User: The target is the ribonuclease VapC.

Target sequence: MLLDSNIIIYAAQAEHPQIRDFISEHDIAVSALSYVEVLGYHQLTEESRLYFEEFFRIVEVFPISQAVLDRAVALRQTRRMTLGDAIIAATALVYDMALVTRNIEDFQWIGELTLVNPFDAEET

Starting binder: NEEVRRIFPRLLATIREVAASIKQTPRKRRKLLRLLFFALDAYQAGDIDTDEPFQAAVAAVIEDYENQ

A model of the two together, with the target as the first chain:
Amino acid sequence: MLLDSNIIIYAAQAEHPQIRDFISEHDIAVSALSYVEVLGYHQLTEESRLYFEEFFRIVEVFPISQAVLDRAVALRQTRRMTLGDAIIAATALVYDMALVTRNIEDFQWIGELTLVNPFDAEET
Amino acid sequence: NEEVRRIFPRLLATIREVAASIKQTPRKRRKLLRLLFFALDAYQAGDIDTDEPFQAAVAAVIEDYENQ
């Protein structure tokens, strides 16, 4: 499963032990974009930086390859998307992974993309 | 708490050393993430009495690697 950048941040917050549990129960990966988004935050504390550096050392980090770029271009030509959302969604499609996000509505129009919201405890 | 702030970097350094010493597999990544989350939970709770359970979890990860 591919985590979006916000899920990585939520997993580090004391009030979200359920997100840490979710991550611990699955084979997870992240995009190289998330490295920049998370570690590039200008108000990151030293302890948070050390934590996130170790997190990115442990997980599988997928590159922003030409295949990812081409797919992201195609997605943005279809519908208005941020650059970050397009790259994350394209990475999930290229590597055939479910995308873990809290913002299902931003991606649900992408028919071949499987979406998971770990904050949604109710499953049918 | 200043003692928790001293402990947390040491737990992270231990995890880094274990991660560098083992071959990366999906199973081992999950175990390393559990160690990382254990360290984070202890830091956020201000818990200074975490060393024994943390070292037991580290030993379990190392034992799994040695049995490959």

Model: Every structure and binding effect described here is computed, not measured.

User: Any binding penalty from p.Phe8His, p.Arg16Phe and p.Tyr43Phe together in the binder? Phe8 touches target Glu47 and Tyr51, Arg16 salt-bridges target Glu54 beside Arg57, and Tyr43 meets target Glu47.

Model: Yes, a large predicted penalty, so the starting binder remains the running best. No reliable bound arrangement emerges, and this round cannot separate the three replacements.

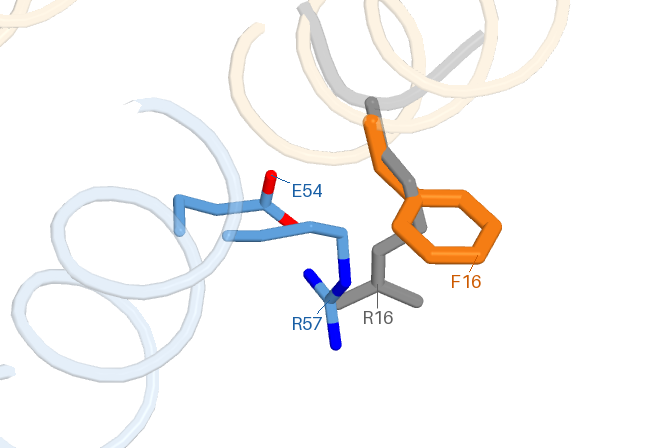
Binder p.Arg16Phe, with the old side chain gray, the new one orange, and target Glu54 and Arg57 blue. Only one of the repeated predictions is pictured each time, with dashes for its possible hydrogen bonds; the text follows the consensus of the predictions, so the two can differ.

User: True or false: p.Phe8Arg, replacing the ring against target Glu47 and Tyr51, weakens binding.

Model: True, predicted binding is far weaker. The arginine finds no stable partner, despite the nearby acid. Binder Val4 reaches target Ala12 and Tyr51, but binder Tyr43 leaves target Glu47, and binder Gln44 loses its hydrogen bond to target Ala12. A flexible, charged chain probably cannot reproduce the ring's packing.

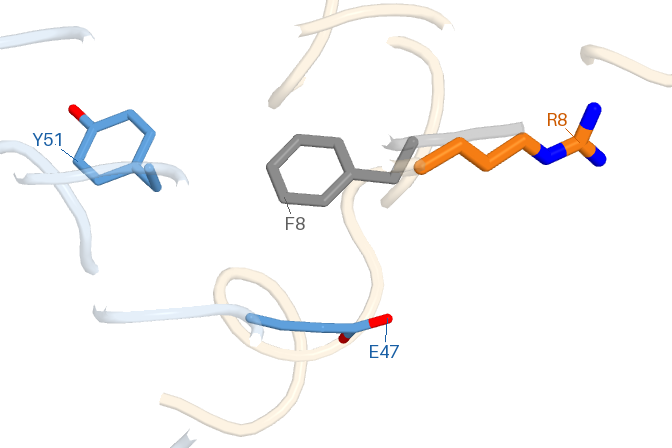
Binder p.Phe8Arg with target Glu47 and Tyr51.

User: Is p.Phe8His alone, at that same contact with target Glu47 and Tyr51, bad news for binding?

Model: Yes, very bad news in the prediction. Histidine makes no lasting contact with the target. It is aromatic but smaller and more polar, suggesting that this spot needs phenylalanine's broad hydrophobic face.

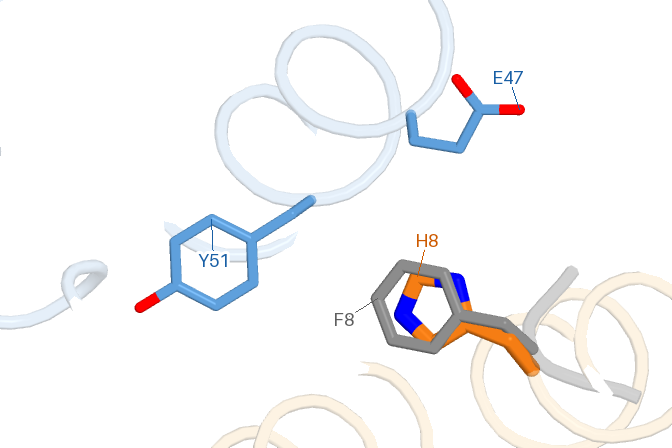
Binder p.Phe8His with target Glu47 and Tyr51.

User: Any penalty from p.Ile15Tyr, p.Arg16Glu and p.Leu33Val? Ile15 and Arg16 both touch target Glu54, while Leu33 nestles among target Ile28, Phe55, Ile58 and Val59.

Model: Yes, a heavy computed penalty, with no trustworthy picture of the complex. Glutamate may repel target Glu54, and valine may underfill the hydrophobic patch, but no replacement is tested alone.

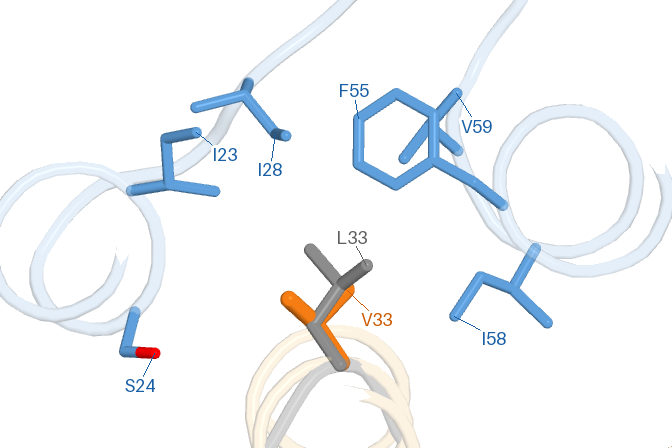
Binder p.Leu33Val with target Ile28, Phe55, Ile58 and Val59.

User: True or false: p.Gln24Trp, p.Arg29Met and p.Arg34Ile make a weaker binder. Gln24, in a loop, grazes target Ile58. Arg29 salt-bridges target Glu60, and Arg29 and Arg34 hydrogen-bond to the target backbone at Ile58 and Ser24, respectively.

Model: True, it is predicted to be much weaker, and its placement becomes uncertain. Methionine and isoleucine cannot make the arginines' polar links, which may matter, though the bulky tryptophan could also contribute.

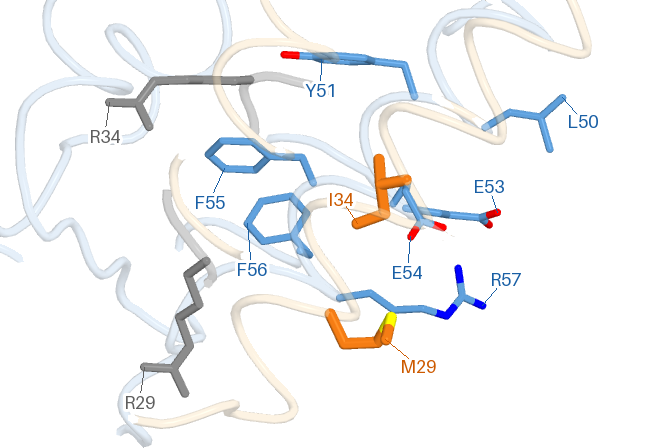
Binder p.Arg34Ile and p.Arg29Met, overlaid on the running best's pose, with target residues including Glu54, Phe55 and Arg57.

User: Are p.Arg29Tyr, p.Leu36Tyr and p.Asp41Trp bad news? In the binder's second helix, Arg29 pairs with target Glu60 and Asp41 with target Arg20, while Leu36 sits against target Tyr51, Glu54, Phe55 and Ile58.

Model: Yes, modelled binding falls sharply, and no convincing complex forms. Removing two salt bridges while crowding a central position is a plausible combined cause.

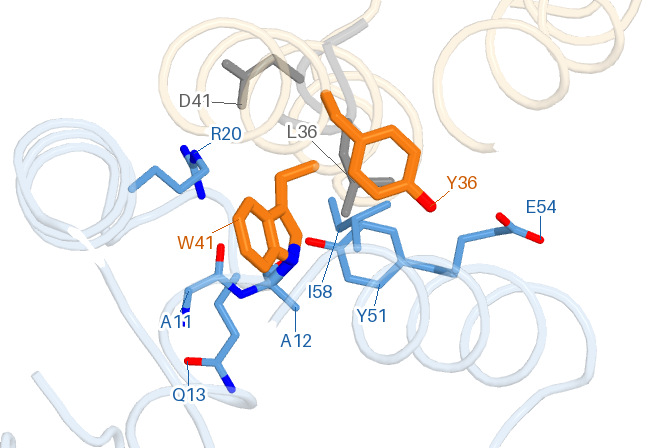
Binder p.Asp41Trp and p.Leu36Tyr with target Ala12, Arg20, Tyr51, Glu54 and Ile58.

User: Any penalty from p.Arg16Glu, p.Leu36Lys and p.Phe37Trp? Arg16 pairs with target Glu54, Leu36 covers the patch around target Phe55, and Phe37 leans on target Arg20 and Ile23.

Model: Yes, a severe one is predicted, with no dependable contacts to inspect. Burying lysine's charge is generally costly, and an acid facing target Glu54 or an oversized ring could add to that.

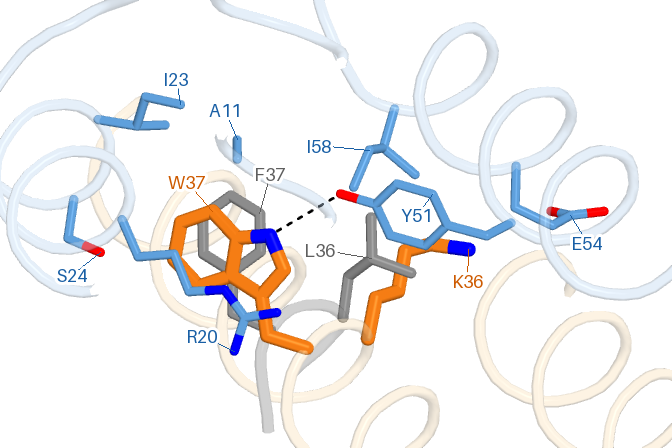
Binder p.Phe37Trp and p.Leu36Lys with target Arg20, Ile23, Tyr51 and Ile58.

User: True or false: p.Leu12Ser, where the binder's first helix rests on target Leu50, weakens binding.

Model: True, expected binding is far weaker. Serine only brushes target Leu50 and Glu54. Binder Phe8 shifts from target Glu47 to Leu50, and binder Arg29 loses its packing against target Glu60. The small polar side chain probably leaves a hydrophobic surface poorly covered.

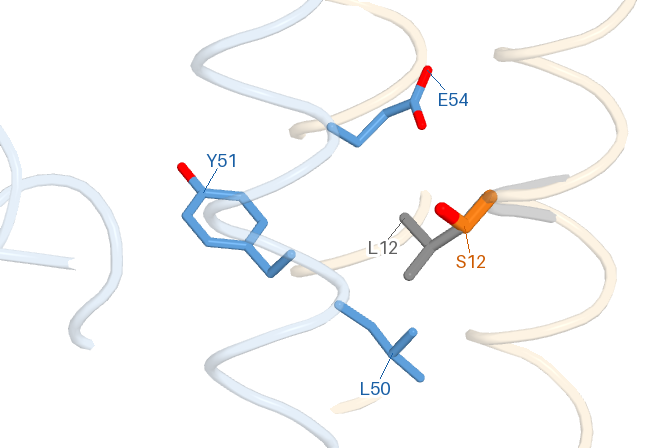
Binder p.Leu12Ser with target Leu50, Tyr51 and Glu54.

User: Is p.Leu33Met bad news, given that the leucine touches target Ile28, Phe55, Ile58 and Val59?

Model: No, neither good nor bad for predicted binding, so leucine stays. Methionine keeps target Phe55 and Ile58 and trades Ile28 and Val59 for Ile23, while binder Arg29 stops resting against target Glu60. The patch seems to tolerate a flexible hydrophobic chain of similar size.

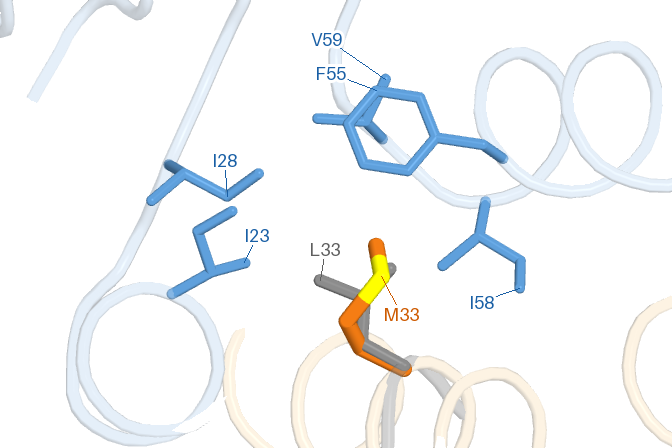
Binder p.Leu33Met with target Ile23, Ile28, Phe55, Ile58 and Val59.

User: Any penalty from p.Arg5Ile, p.Gln24Met and p.Leu36Ala? Arg5 skims target Glu47 and Gln24 skims target Ile58, while Leu36 fills the space by target Tyr51, Glu54, Phe55 and Ile58.

Model: Yes, a large computed penalty, and the binder has no clear placement. A cavity left by alanine is the likeliest explanation, since the other two positions hardly engage the target, but the round doesn't isolate it.

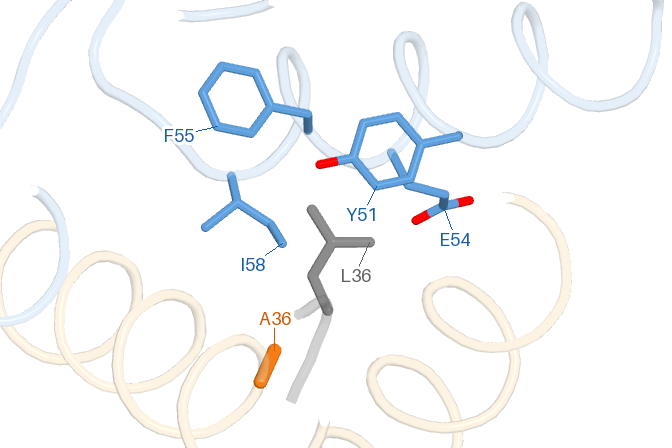
Binder p.Leu36Ala with target Tyr51, Glu54, Phe55 and Ile58.

User: True or false: p.Leu12Tyr, enlarging the side chain on target Leu50, makes a weaker binder.

Model: True, far weaker by prediction. Tyrosine touches target Leu50, Tyr51 and Glu54, and binder Phe37 gains target Tyr51, but packing is lost between binder Phe8 and target Glu47, and between binder Arg29 and target Glu60. The contacts don't readily explain so large a drop. With serine also faring badly, the site may need leucine's particular size and nonpolar character.

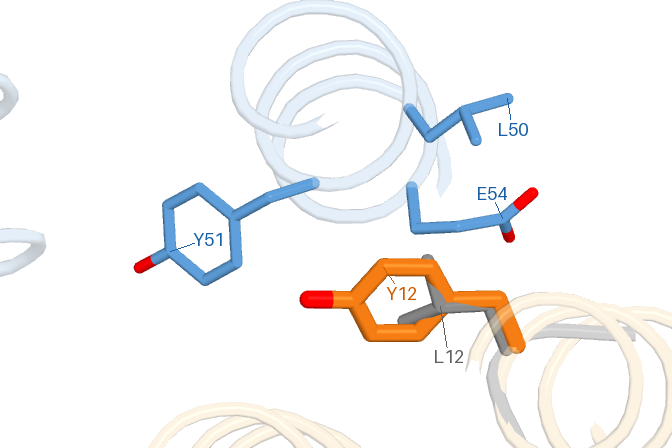
Binder p.Leu12Tyr with target Leu50, Tyr51 and Glu54.

User: Are p.Arg16Gln, p.Arg34Asn and p.Tyr43Asp bad news? Arg16 salt-bridges target Glu54, Arg34 hydrogen-bonds to the backbone of target Ser24, and Tyr43 lies against target Glu47.

Model: Yes, very bad news for modelled binding. Glutamine and asparagine still hydrogen-bond to target Glu54 and Ser24, respectively, but the salt bridge and the packing against Ser24 are gone. Aspartate also puts a negative charge near target Glu47. Together they probably suit this acidic stretch of the target poorly.

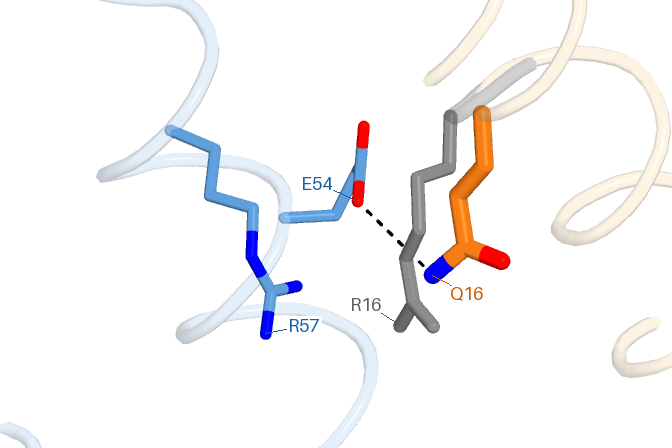
Binder p.Arg16Gln with target Glu54 and Arg57.

User: Any penalty from p.Leu12Val, p.Leu33Glu and p.Leu40Lys? In order, these leucines touch target Leu50, the patch around target Phe55, and target Ala12 and Tyr51.

Model: Yes, a steep predicted penalty, so the starting binder is still the running best. No credible complex emerges, perhaps because two charges land on largely nonpolar surface while a third side chain shortens.

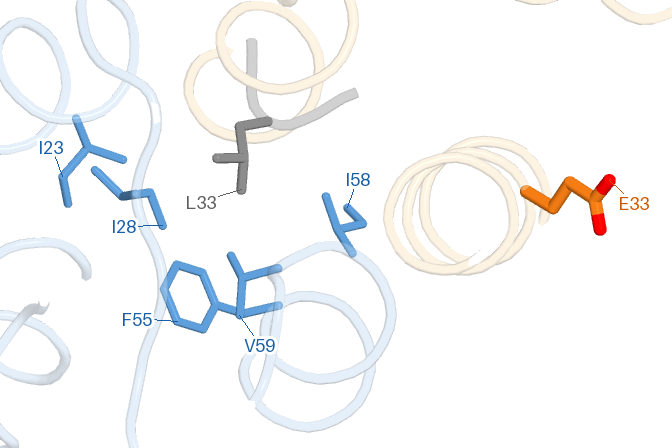
Binder p.Leu33Glu, overlaid on the running best's pose, with target Ile23, Ile28, Phe55, Ile58 and Val59.

User: True or false: p.Ala19Ile weakens binding. This alanine, in the binder's first helix, has no consistent target contact.

Model: False, predicted binding is stronger, and this becomes the running best. Isoleucine reaches target Ile58, and binder Leu12 gains target Tyr51. The longer hydrophobic chain apparently spans a gap that alanine leaves open, extending the existing patch.

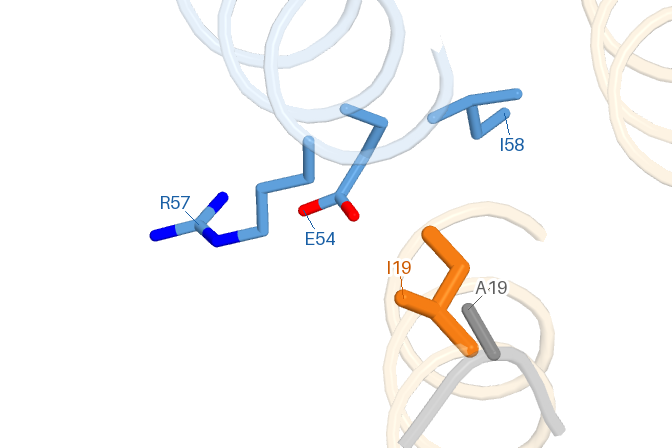
Binder p.Ala19Ile with target Glu54, Arg57 and Ile58.

User: Is p.Ile19His, replacing that new isoleucine against target Ile58, bad news?

Model: Yes, computed binding is weaker, so isoleucine stays. Histidine still touches target Ile58, and binder Ile15 picks up target Glu54. However, binder Leu12 and Arg16 lose their packing against Glu54, and Leu12 also leaves target Tyr51. A flat, polar ring probably fits less well among these neighbours.

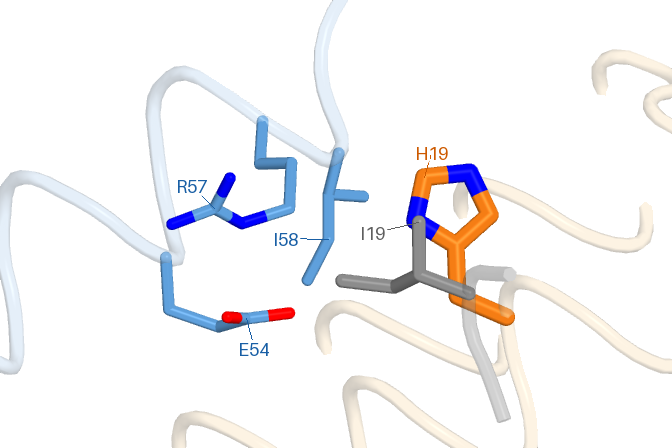
Binder p.Ile19His with target Glu54, Arg57 and Ile58.

User: Any penalty from p.Phe8Leu, p.Leu12Phe and p.Ser21Lys? Phe8 meets target Glu47 and Tyr51, Leu12 now meets target Leu50, Tyr51 and Glu54, and Ser21 has no regular target partner.

Model: Yes, a large one is predicted, and none is kept. Neither the new leucine nor the lysine holds a contact. Phenylalanine retains target Leu50 and Tyr51 but not Glu54. Binder Pro9 leaves target Leu50, while binder Phe37 gains target Tyr51. Swapping the ring and the leucine may spoil the fit, though the individual effects are unresolved.

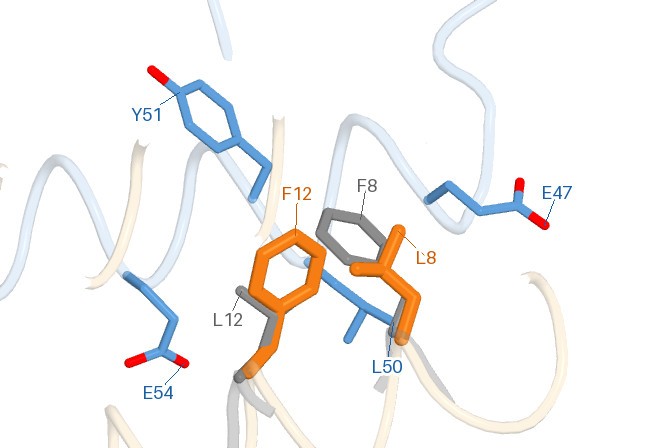
Binder p.Leu12Phe and p.Phe8Leu with target Glu47, Leu50, Tyr51 and Glu54.

User: True or false: p.Lys28Met, p.Tyr43Phe and p.Asp64Ala make a weaker binder. Tyr43 touches target Glu47, while Lys28 and Asp64, in the binder's second and third helices, make no persistent target contact.

Model: False, it is predicted to bind more strongly, and all three join Ile19 in the running best. Phenylalanine keeps target Glu47, the other two stay off the interface, and binder Ile19 gains target Arg57. These contacts don't clearly explain the gain, and no single replacement can take the credit.

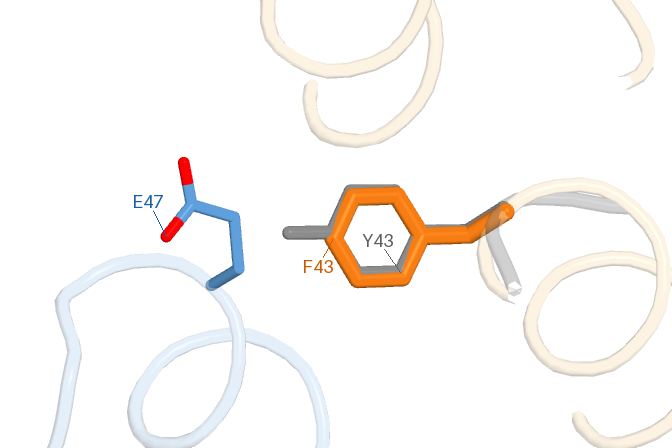
Binder p.Tyr43Phe with target Glu47.

User: Is p.Gln44Phe bad news? The glutamine hydrogen-bonds to the backbone of target Ala12 and touches target Ala14.

Model: No, predicted binding barely shifts, and glutamine stays. Phenylalanine lies across target Ala12, Gln13 and Ala14, so added packing may offset the lost hydrogen bond.

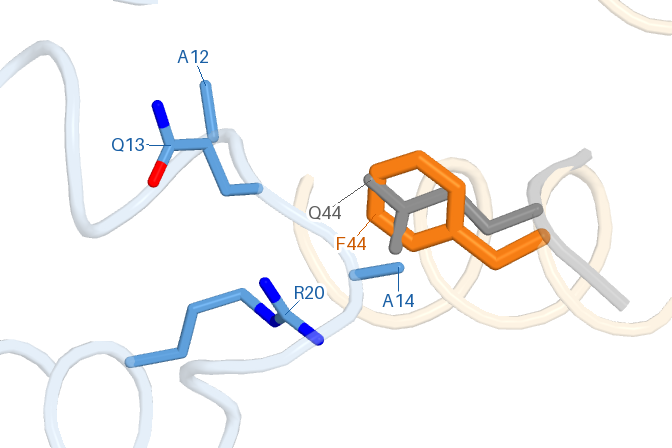
Binder p.Gln44Phe with target Ala12, Gln13, Ala14 and Arg20.

User: Which design is best overall?

Model: The one carrying p.Ala19Ile, p.Lys28Met, p.Tyr43Phe and p.Asp64Ala. It is predicted to bind far better than the start, with a confidently modelled interface.

Final binder: NEEVRRIFPRLLATIREVIASIKQTPRMRRKLLRLLFFALDAFQAGDIDTDEPFQAAVAAVIEAYENQ

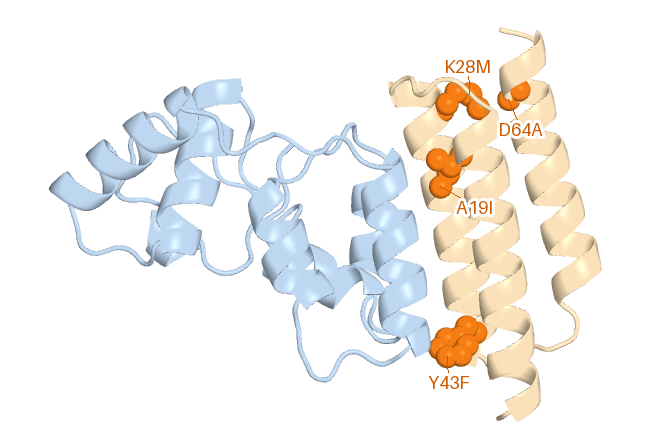
The whole final complex, with the target pale blue, the binder pale orange, and side chains that differ from the start as orange spheres.

User: What does this target want from a binder?

Model: The predictions favor a closely fitted hydrophobic centre. Binder Leu33 and Leu36 cover target Phe55 and Ile58, flanked by binder Ile19, Leu32, Phe37 and Leu40. Single replacements give the clearest support to phenylalanine at binder position 8, leucine at 12 and isoleucine at 19, lining the target helix from Glu47 to Ile58. Methionine is tolerated at binder position 33, as is phenylalanine at 44.

Around that centre, the favored design keeps binder Arg16 by target Glu54, a ring at binder position 43 against target Glu47, and binder Arg34 bonded to target Ser24. Binder Arg29, Arg30 and Asp41 form salt bridges with target Glu60, Asp27 and Arg20, respectively, though their individual worth is untested.

The predictions disfavor polar side chains at binder positions 8 and 19, and shrinking or enlarging Leu12. Less directly, the combined replacements argue against resizing binder Leu36, putting charges in the hydrophobic centre, or placing acids opposite target Glu47 and Glu54.